The target was a GNAT family N-acetyltransferase from an unclassified Acutalibacter, possibly a single domain of the protein, and the starting design was a helical minibinder of 66 residues. All structures and outcomes described here come from a structural model and are plausible but untested predictions.

Target sequence: MELRKITFRNVSEIAALSVREDQQEFVAPNWLSLGEAYVVLSDGAWARAFGLYEGDEPVGFAMFGYGPLPEESEDVQGSYSLWRFMIDQKYQGRGLGKQAMQVCLGYLSTHPFRPAEKVWLSYEPENQAARALYHKFGFRENGRMCGKEIVAERTL

Starting design: SEELYEELFLYIVESLKDGLINSDQFVELFLELKRLYRAPEIKTEADKREFEKLIEAHKEKHRASQ

The predicted pose of the binder on its target:
């Protein structure tokens, strides 16, 4: 499992990845996330989008931010976010979510933009599979909400 | 119609890749596509073709500024 930069050569295959239909209410489509990362970078803020790869096979997508981005609370100042995280429906149920989370947290632990003590994310209460994975990796709810999503964080 | 938004996004990306629009035009086109996605207004191939007219207008504006 590795993170690979988004380029003109792989953007189409990454945009084509999707979760199951019953999960789509929890996960933004990758084209939307890719465009949002471009806008953040154009505004001079920090975001990074990656394909998740098994060998040369694209299996997922991950995207990171450094807070606060536009519309984020000042409470996330100086912290990384796991902004987007998905495994394509064809590759689910194989333990790849765990491997992907390991490489994502490994990347953030290098402090790729600036030093930070923690990473945060948010998820919908109904998304029990995501909650279970996040708890396994040490994320804990901090009492905040992002819209209707529950905010969880962990130390880096 | 999720596919129609993806197809339009990739057309914007290809237009940027080929130098037919600049970075500011990419952002403008993406933000309009995002707005239409949030209030779902692209449902048919005819709706997609209507958005494509906006892309072609940006290509012409960029070409004229070269």
């Amino acid at each position: 499992m590795e993170l690979r930069k988004i380029t003109f050569r792989n953007v189409s295959e990454i945009a084509a990845l999707s979760v199951r239909e019953d999960q789509q209410e929890f996960v933004a489509p990758n084209w939307l996330s890719l465009g949002e990362a471009y806008v953040v970078l154009s505004d001079g803020a920090w975001a990074r989008a990656f394909g998740l790869y098994e060998g040369d096979e694209p299996v997922g997508f991950a995207m990171f931010g450094y807070g606060p981005l536009p519309e984020e609370s000042e409470d996330v100042q100086g912290s990384y976010s796991l902004w987007r995280f998905m495994i394509d429906q064809k590759y689910q149920g194989r333990g790849l979510g765990k491997q992907a989370m390991q490489v994502c947290l490994g990347y953030l632990s290098t402090h790729p933009f600036r030093p930070a003590e923690k990473v945060w994310l948010s998820y919908e209460p109904e998304n029990q599979a995501a909650r279970a994975l996040y708890h396994k990796f040490g994320f804990r709810e901090n009492g905040r909400m992002c819209g209707k999503e529950i905010v969880a964080e962990r130390t880096l | 119609s999720e596919e129609l938004y993806e197809e339009l996004f990739l057309y914007i990306v290809e237009s940027l890749k080929d130098g037919l629009i600049n970075s500011d035009q990419f952002v403008e086109l993406f933000l309009e596509l995002k707005r239409l996605y949030r209030a779902p207004e692209i449902k048919t191939e005819a709706d997609k073709r209507e958005f494509e007219k906006l892309i072609e207008a940006h290509k012409e504006k960029h070409r004229a500024s070269q």

The binder laid its first two helices against a mostly helical patch of the target. From helix 1, Tyr5, Glu6, Phe9 and Leu10 met target residues Trp31, Leu34, Gly35, Ala15 and Ser12, while Val13, Leu16 and Lys17 gathered around target Phe8. From helix 2, Ser23, Phe26 and Val27 met target Tyr38, and Phe30, Leu33, Lys34 and Tyr37 covered the stretch from target Pro29 to Val39. Each variant was made from the working design, the best so far, and compared with it.

## Variant 1: position 16

Mutating Leu16 to Ala in binder helix 1 decreased predicted affinity. The leucine had rested against target Phe8 and Tyr38, whereas alanine made no lasting contact, and the hydrogen bond from binder Ser23 to Tyr38 disappeared too. A methyl group was probably too short to bridge the two rings. The mutation was dropped.

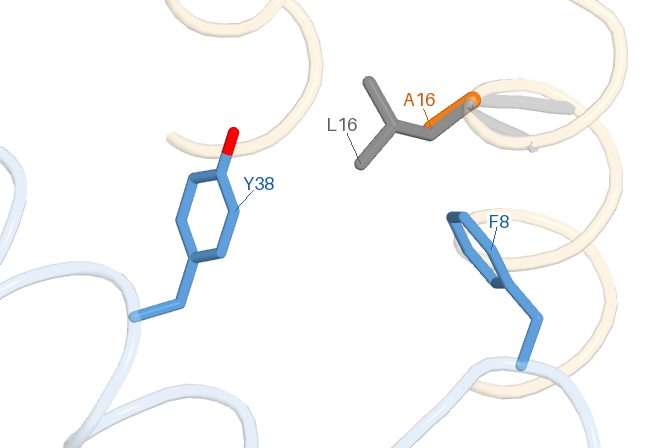
Leu16 to Ala beside target Phe8 and Tyr38, with the old side chain in gray, the new one in orange and target residues in blue. Each close-up shows one of several predicted models, with close polar atoms joined by dashes; a bond that most other predictions lack is treated as absent in the text.

## Variant 2: positions 33 and 34

Leu33 to Ala and Lys34 to Tyr, both in helix 2, together ranked far lower, and the model could no longer place the binder reliably. Leu33 had touched target Trp31, and Lys34 had lain against target Leu32 while forming a salt bridge with Glu36. Losing either the nonpolar bulk or the charge could have been responsible. Neither mutation was kept.

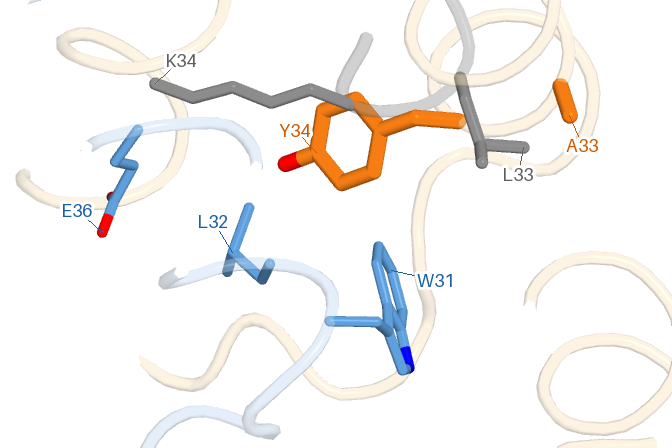
Leu33 to Ala and Lys34 to Tyr, with target Trp31, Leu32 and Glu36.

## Variant 3: positions 6 and 62

With Glu6 to Arg in helix 1 and His62 to Tyr in helix 3, computed binding went up. Glu6 had touched only target Ala15, while arginine also reached Ala16, perhaps because its longer chain covered more of this small-residue surface. Position 62 had no persistent target contact before or after. The contacts pointed to Arg6, but the mutations were not tested separately. Both entered the working design.

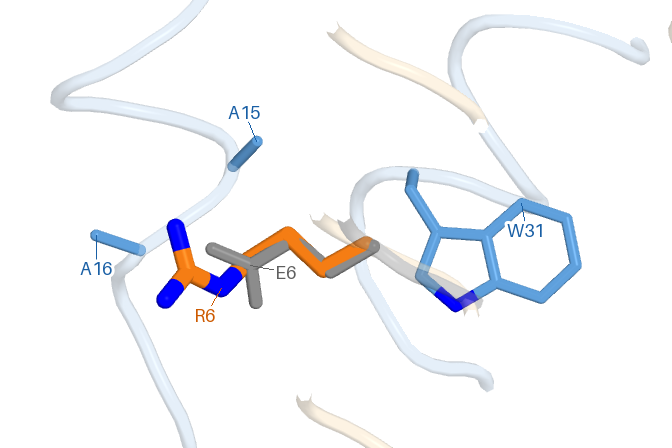
Glu6 to Arg, with target Ala15, Ala16 and Trp31.

## Variant 4: position 8

Changing binder Leu8 to Ile in helix 1 left predicted affinity essentially unchanged. Neither isomer engaged the target, and an added contact between binder Ser23 and target Tyr38 brought no evident benefit. Leucine was retained.

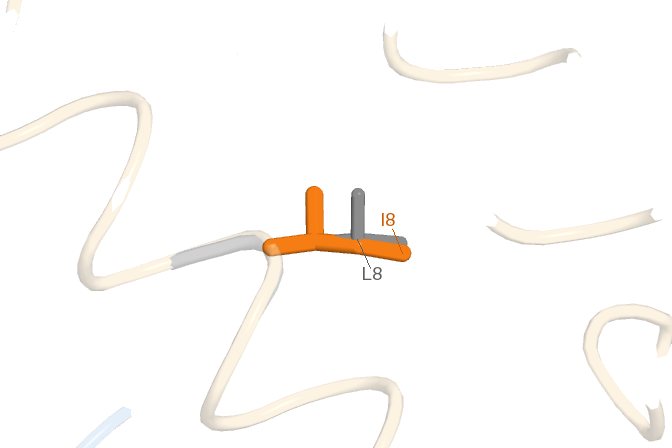
Binder Leu8 to Ile, with no target residue close enough to be drawn.

## Variant 5: positions 2 and 37

The modelled interaction weakened when Glu2 to Gln in helix 1 was combined with Tyr37 to Phe in helix 2. Glu2 had lain against target Pro29, whereas glutamine hydrogen-bonded to target Gln24 instead. Phe37 preserved the tyrosine's contacts with target Pro29, Trp31 and Leu32. The visible change was thus at position 2, though this pair alone could not assign the loss. Both were discarded.

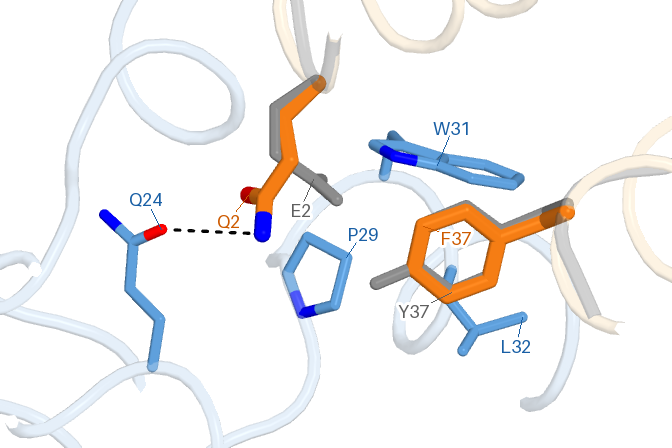
Glu2 to Gln and Tyr37 to Phe, with target Gln24, Pro29, Trp31 and Leu32.

## Variant 6: position 15

Ser15 to Val, in helix 1, was computed to be unfavorable. Neither residue made a stable target contact, so the contacts did not explain the result. Valine's branched side chain suits helices poorly, which may have mattered next to binder Leu16. Serine stayed.

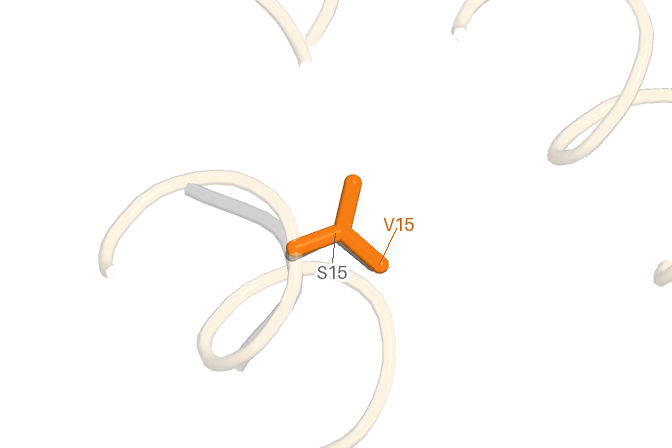
Ser15 to Val, with no target residue near enough to be shown.

## Variant 7: position 33

Replacing Leu33 with Trp sharply decreased predicted affinity and left the binder's placement uncertain. Leucine had fitted against target Trp31, which binder Tyr5, Phe9, Phe30 and Tyr37 also surrounded. A bulky indole probably could not be accommodated in this crowded cluster. The working design kept leucine.

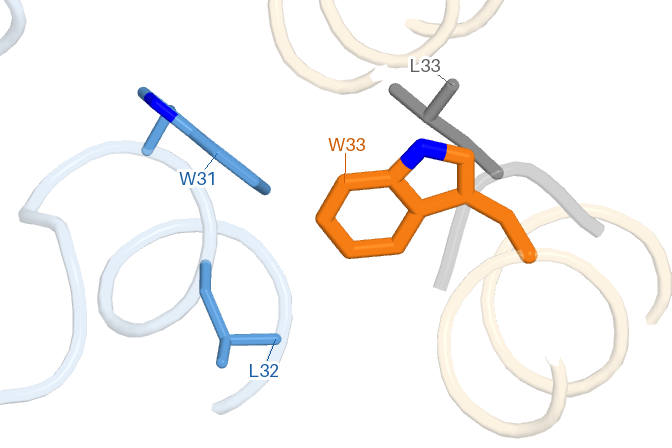
Leu33 to Trp, with target Trp31 and Leu32.

## Variant 8: position 30

Phe30 to Asn, in the middle of helix 2, ranked far lower. The phenyl ring had spanned target Trp31, Leu32, Gly35, Glu36 and Val39, but asparagine only grazed Gly35. Binder Phe9 also lost Gly35, and Val27 lost Val39, which binder Leu31 now touched. Glycine leaves a hollow on a helix surface, and a small polar amide presumably could not fill it as the ring had. The mutation was rejected.

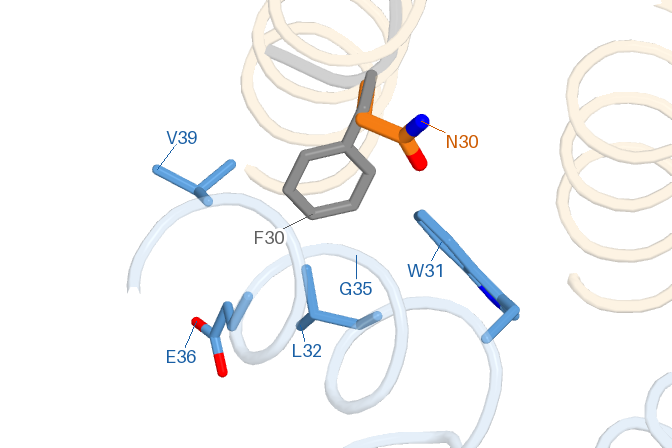
Phe30 to Asn, with target Trp31, Leu32, Gly35, Glu36 and Val39.

## Variant 9: positions 13 and 30

Computed binding fell steeply for Val13 to Ile in helix 1 together with Phe30 to Leu, and no dependable binding arrangement emerged. Val13 had touched target Phe8. Leucine at position 30 remained nonpolar but lacked the ring's broad, flat face, a plausible cause given the asparagine result, although crowding by Ile13 could not be excluded. Neither was carried forward.

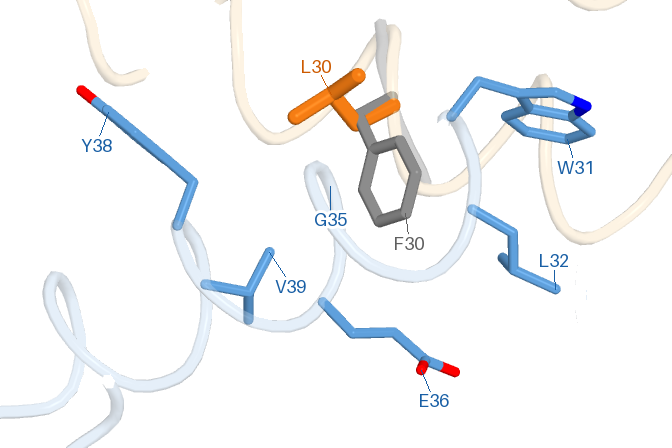
Phe30 to Leu, with target Trp31, Leu32, Gly35, Glu36, Tyr38 and Val39.

## Variant 10: position 30

Phe30 to Tyr made the modelled interaction weaker. Tyrosine kept all of the ring's contacts and added hydrogen bonds to the backbone of target Leu32 and Glu36 and to the Glu36 side chain, while binder Lys34 gained contact with Glu36. These additions may not have repaid the cost of stripping water from a hydroxyl and fitting it into a snug site. Phenylalanine remained in place.

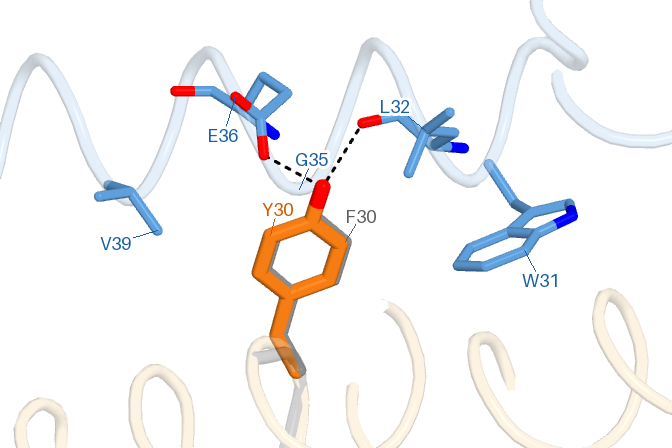
Phe30 to Tyr, with target Trp31, Leu32, Gly35, Glu36 and Val39.

## Variant 11: positions 9 and 23

The pairing of Phe9 to Lys in helix 1 with Ser23 to Tyr in helix 2 was computed to be strongly unfavorable, and the model found no convincing position for the binder. Phe9 had covered target Trp31, Leu34 and Gly35, and Ser23 had hydrogen-bonded to target Tyr38. A charge in that nonpolar patch was a likely problem, but tyrosine's bulk could also have interfered. Both were dropped.

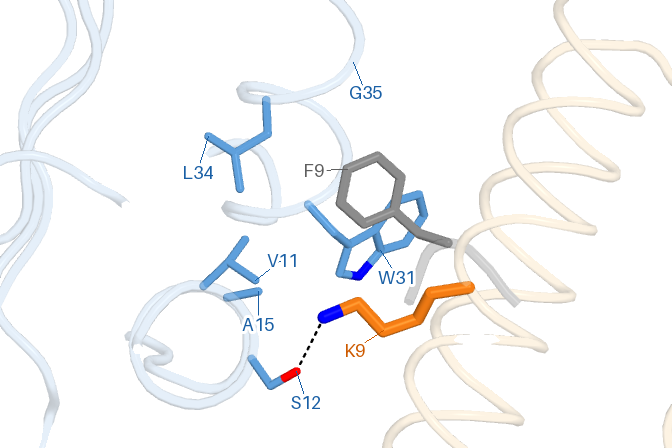
Phe9 to Lys, with target Val11, Ser12, Ala15, Trp31, Leu34 and Gly35.

## Variant 12: position 23

Ser23 to Asp ranked about level with the working design. Aspartate maintained the hydrogen bond to target Tyr38, suggesting that either small polar residue could serve at this edge of the interface. Serine was kept.

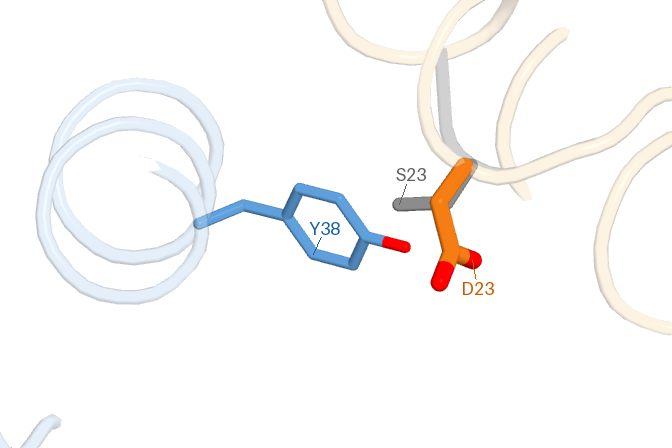
Ser23 to Asp, with target Tyr38.

## Variant 13: positions 2 and 27

Predicted affinity decreased greatly with Glu2 to Val and, in helix 2, Val27 to Asn. Val2 gave up the contact with target Pro29 and merely brushed Trp31. Asn27 still met target Tyr38 and Val39 and added a hydrogen bond to Ser42, and binder Ser23 gained contact with Tyr38. An amide may have suited those largely nonpolar neighbors poorly, but the loss could have come from either position. Neither mutation was adopted.

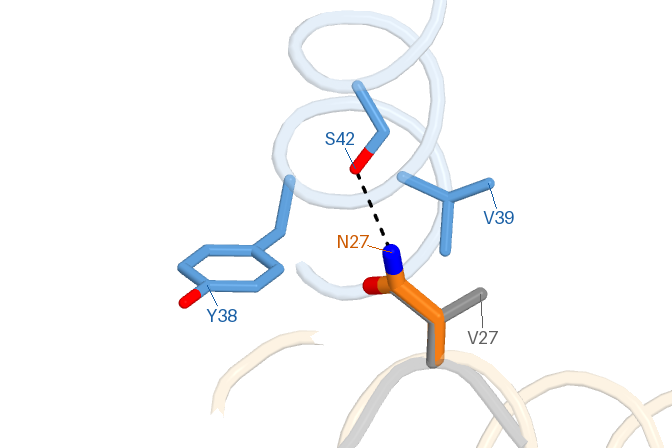
Val27 to Asn, with target Tyr38, Val39 and Ser42.

## Variant 14: position 36

When binder Leu36 in helix 2 was changed to Arg, the modelled interaction got stronger. Neither side chain held a contact with the target, so the reason was not apparent at the interface. Arginine might have suited an exposed position better, or offered distant attraction to the acidic target. Arg36 joined the working design.

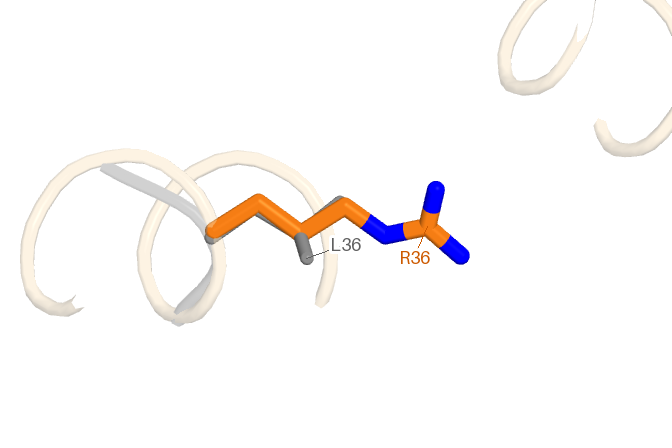
Binder Leu36 to Arg, with no target residue close enough to appear.

## Variant 15: position 37

Tyr37 to Phe, this time alone, made no appreciable difference to computed binding. The ring still met target Pro29, Trp31 and Leu32, and binder Arg6 gained a contact with Trp31. The hydroxyl therefore appeared dispensable, which implicated Gln2 in the earlier paired loss, although the working design had since acquired Arg36. Tyrosine was retained.

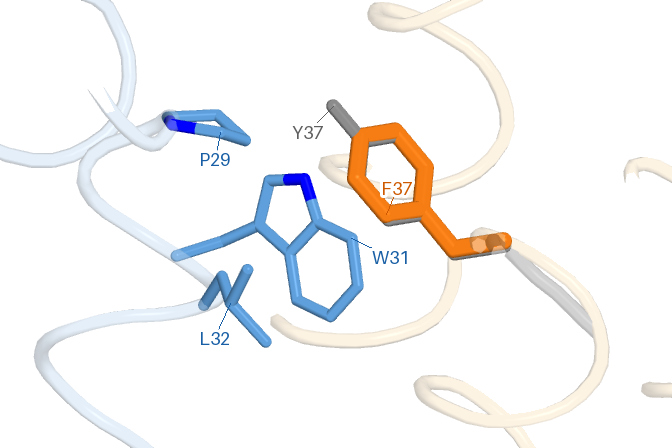
Tyr37 to Phe, with target Pro29, Trp31 and Leu32.

## Variant 16: positions 38 and 40

Binder Arg38 to Tyr in helix 2, with Pro40 to Gly in the following loop, was computed to be roughly neutral. Tyrosine lay against target Leu32, which arginine had only skimmed, and position 40 stayed clear of the target. Meanwhile, binder Glu2 lost a hydrogen bond to target Trp31, possibly offsetting the added contact. The working design was unchanged.

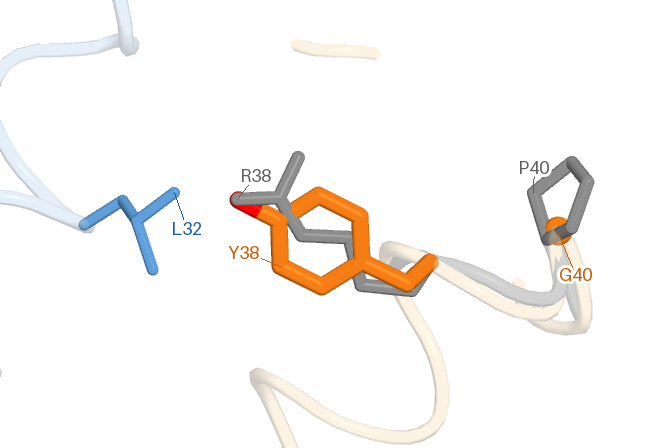
Binder Arg38 to Tyr and Pro40 to Gly, with target Leu32.

## The final design and the target's preferences

The best design was variant 14, carrying Glu6 to Arg, Leu36 to Arg and His62 to Tyr. It ranked far higher than the starting design, and its interface was predicted with confidence.

Final design: SEELYRELFLYIVESLKDGLINSDQFVELFLELKRRYRAPEIKTEADKREFEKLIEAHKEKYRASQ

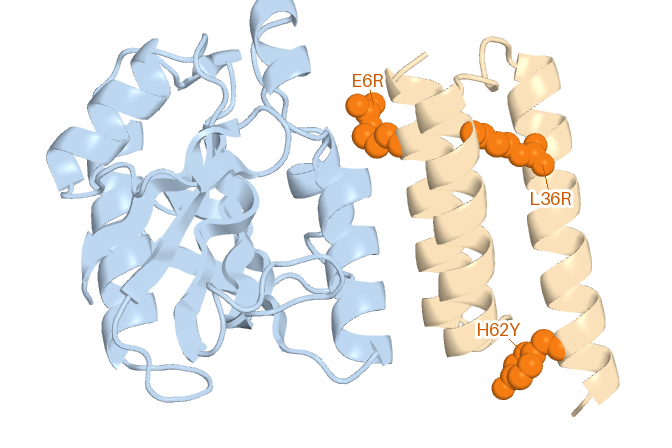
The final complex, with the target in pale blue, the binder in pale orange and side chains that differ from the start as orange spheres.

The predictions favored a closely fitted, nonpolar core over target Trp31 and Gly35. In the binder, this meant phenylalanine at 30, leucine rather than tryptophan at 33, and an aromatic ring at 37, with Tyr5 and Phe9 completing the cluster. Toward target Phe8, Tyr38 and Val39, they favored leucine over alanine at 16 and accepted serine or aspartate at 23. Paired mutations gave more tentative support for keeping Phe9, Val13, Val27, Glu2 and the Lys34 salt bridge to target Glu36.

Both predicted gains left that core intact: one came from Arg6 at the rim together with Tyr62, and the other from Arg36, outside the contact surface. The predictions argued against shrinking or overfilling core side chains, against valine at 15, and against making nonpolar contact positions polar, even where this added hydrogen bonds.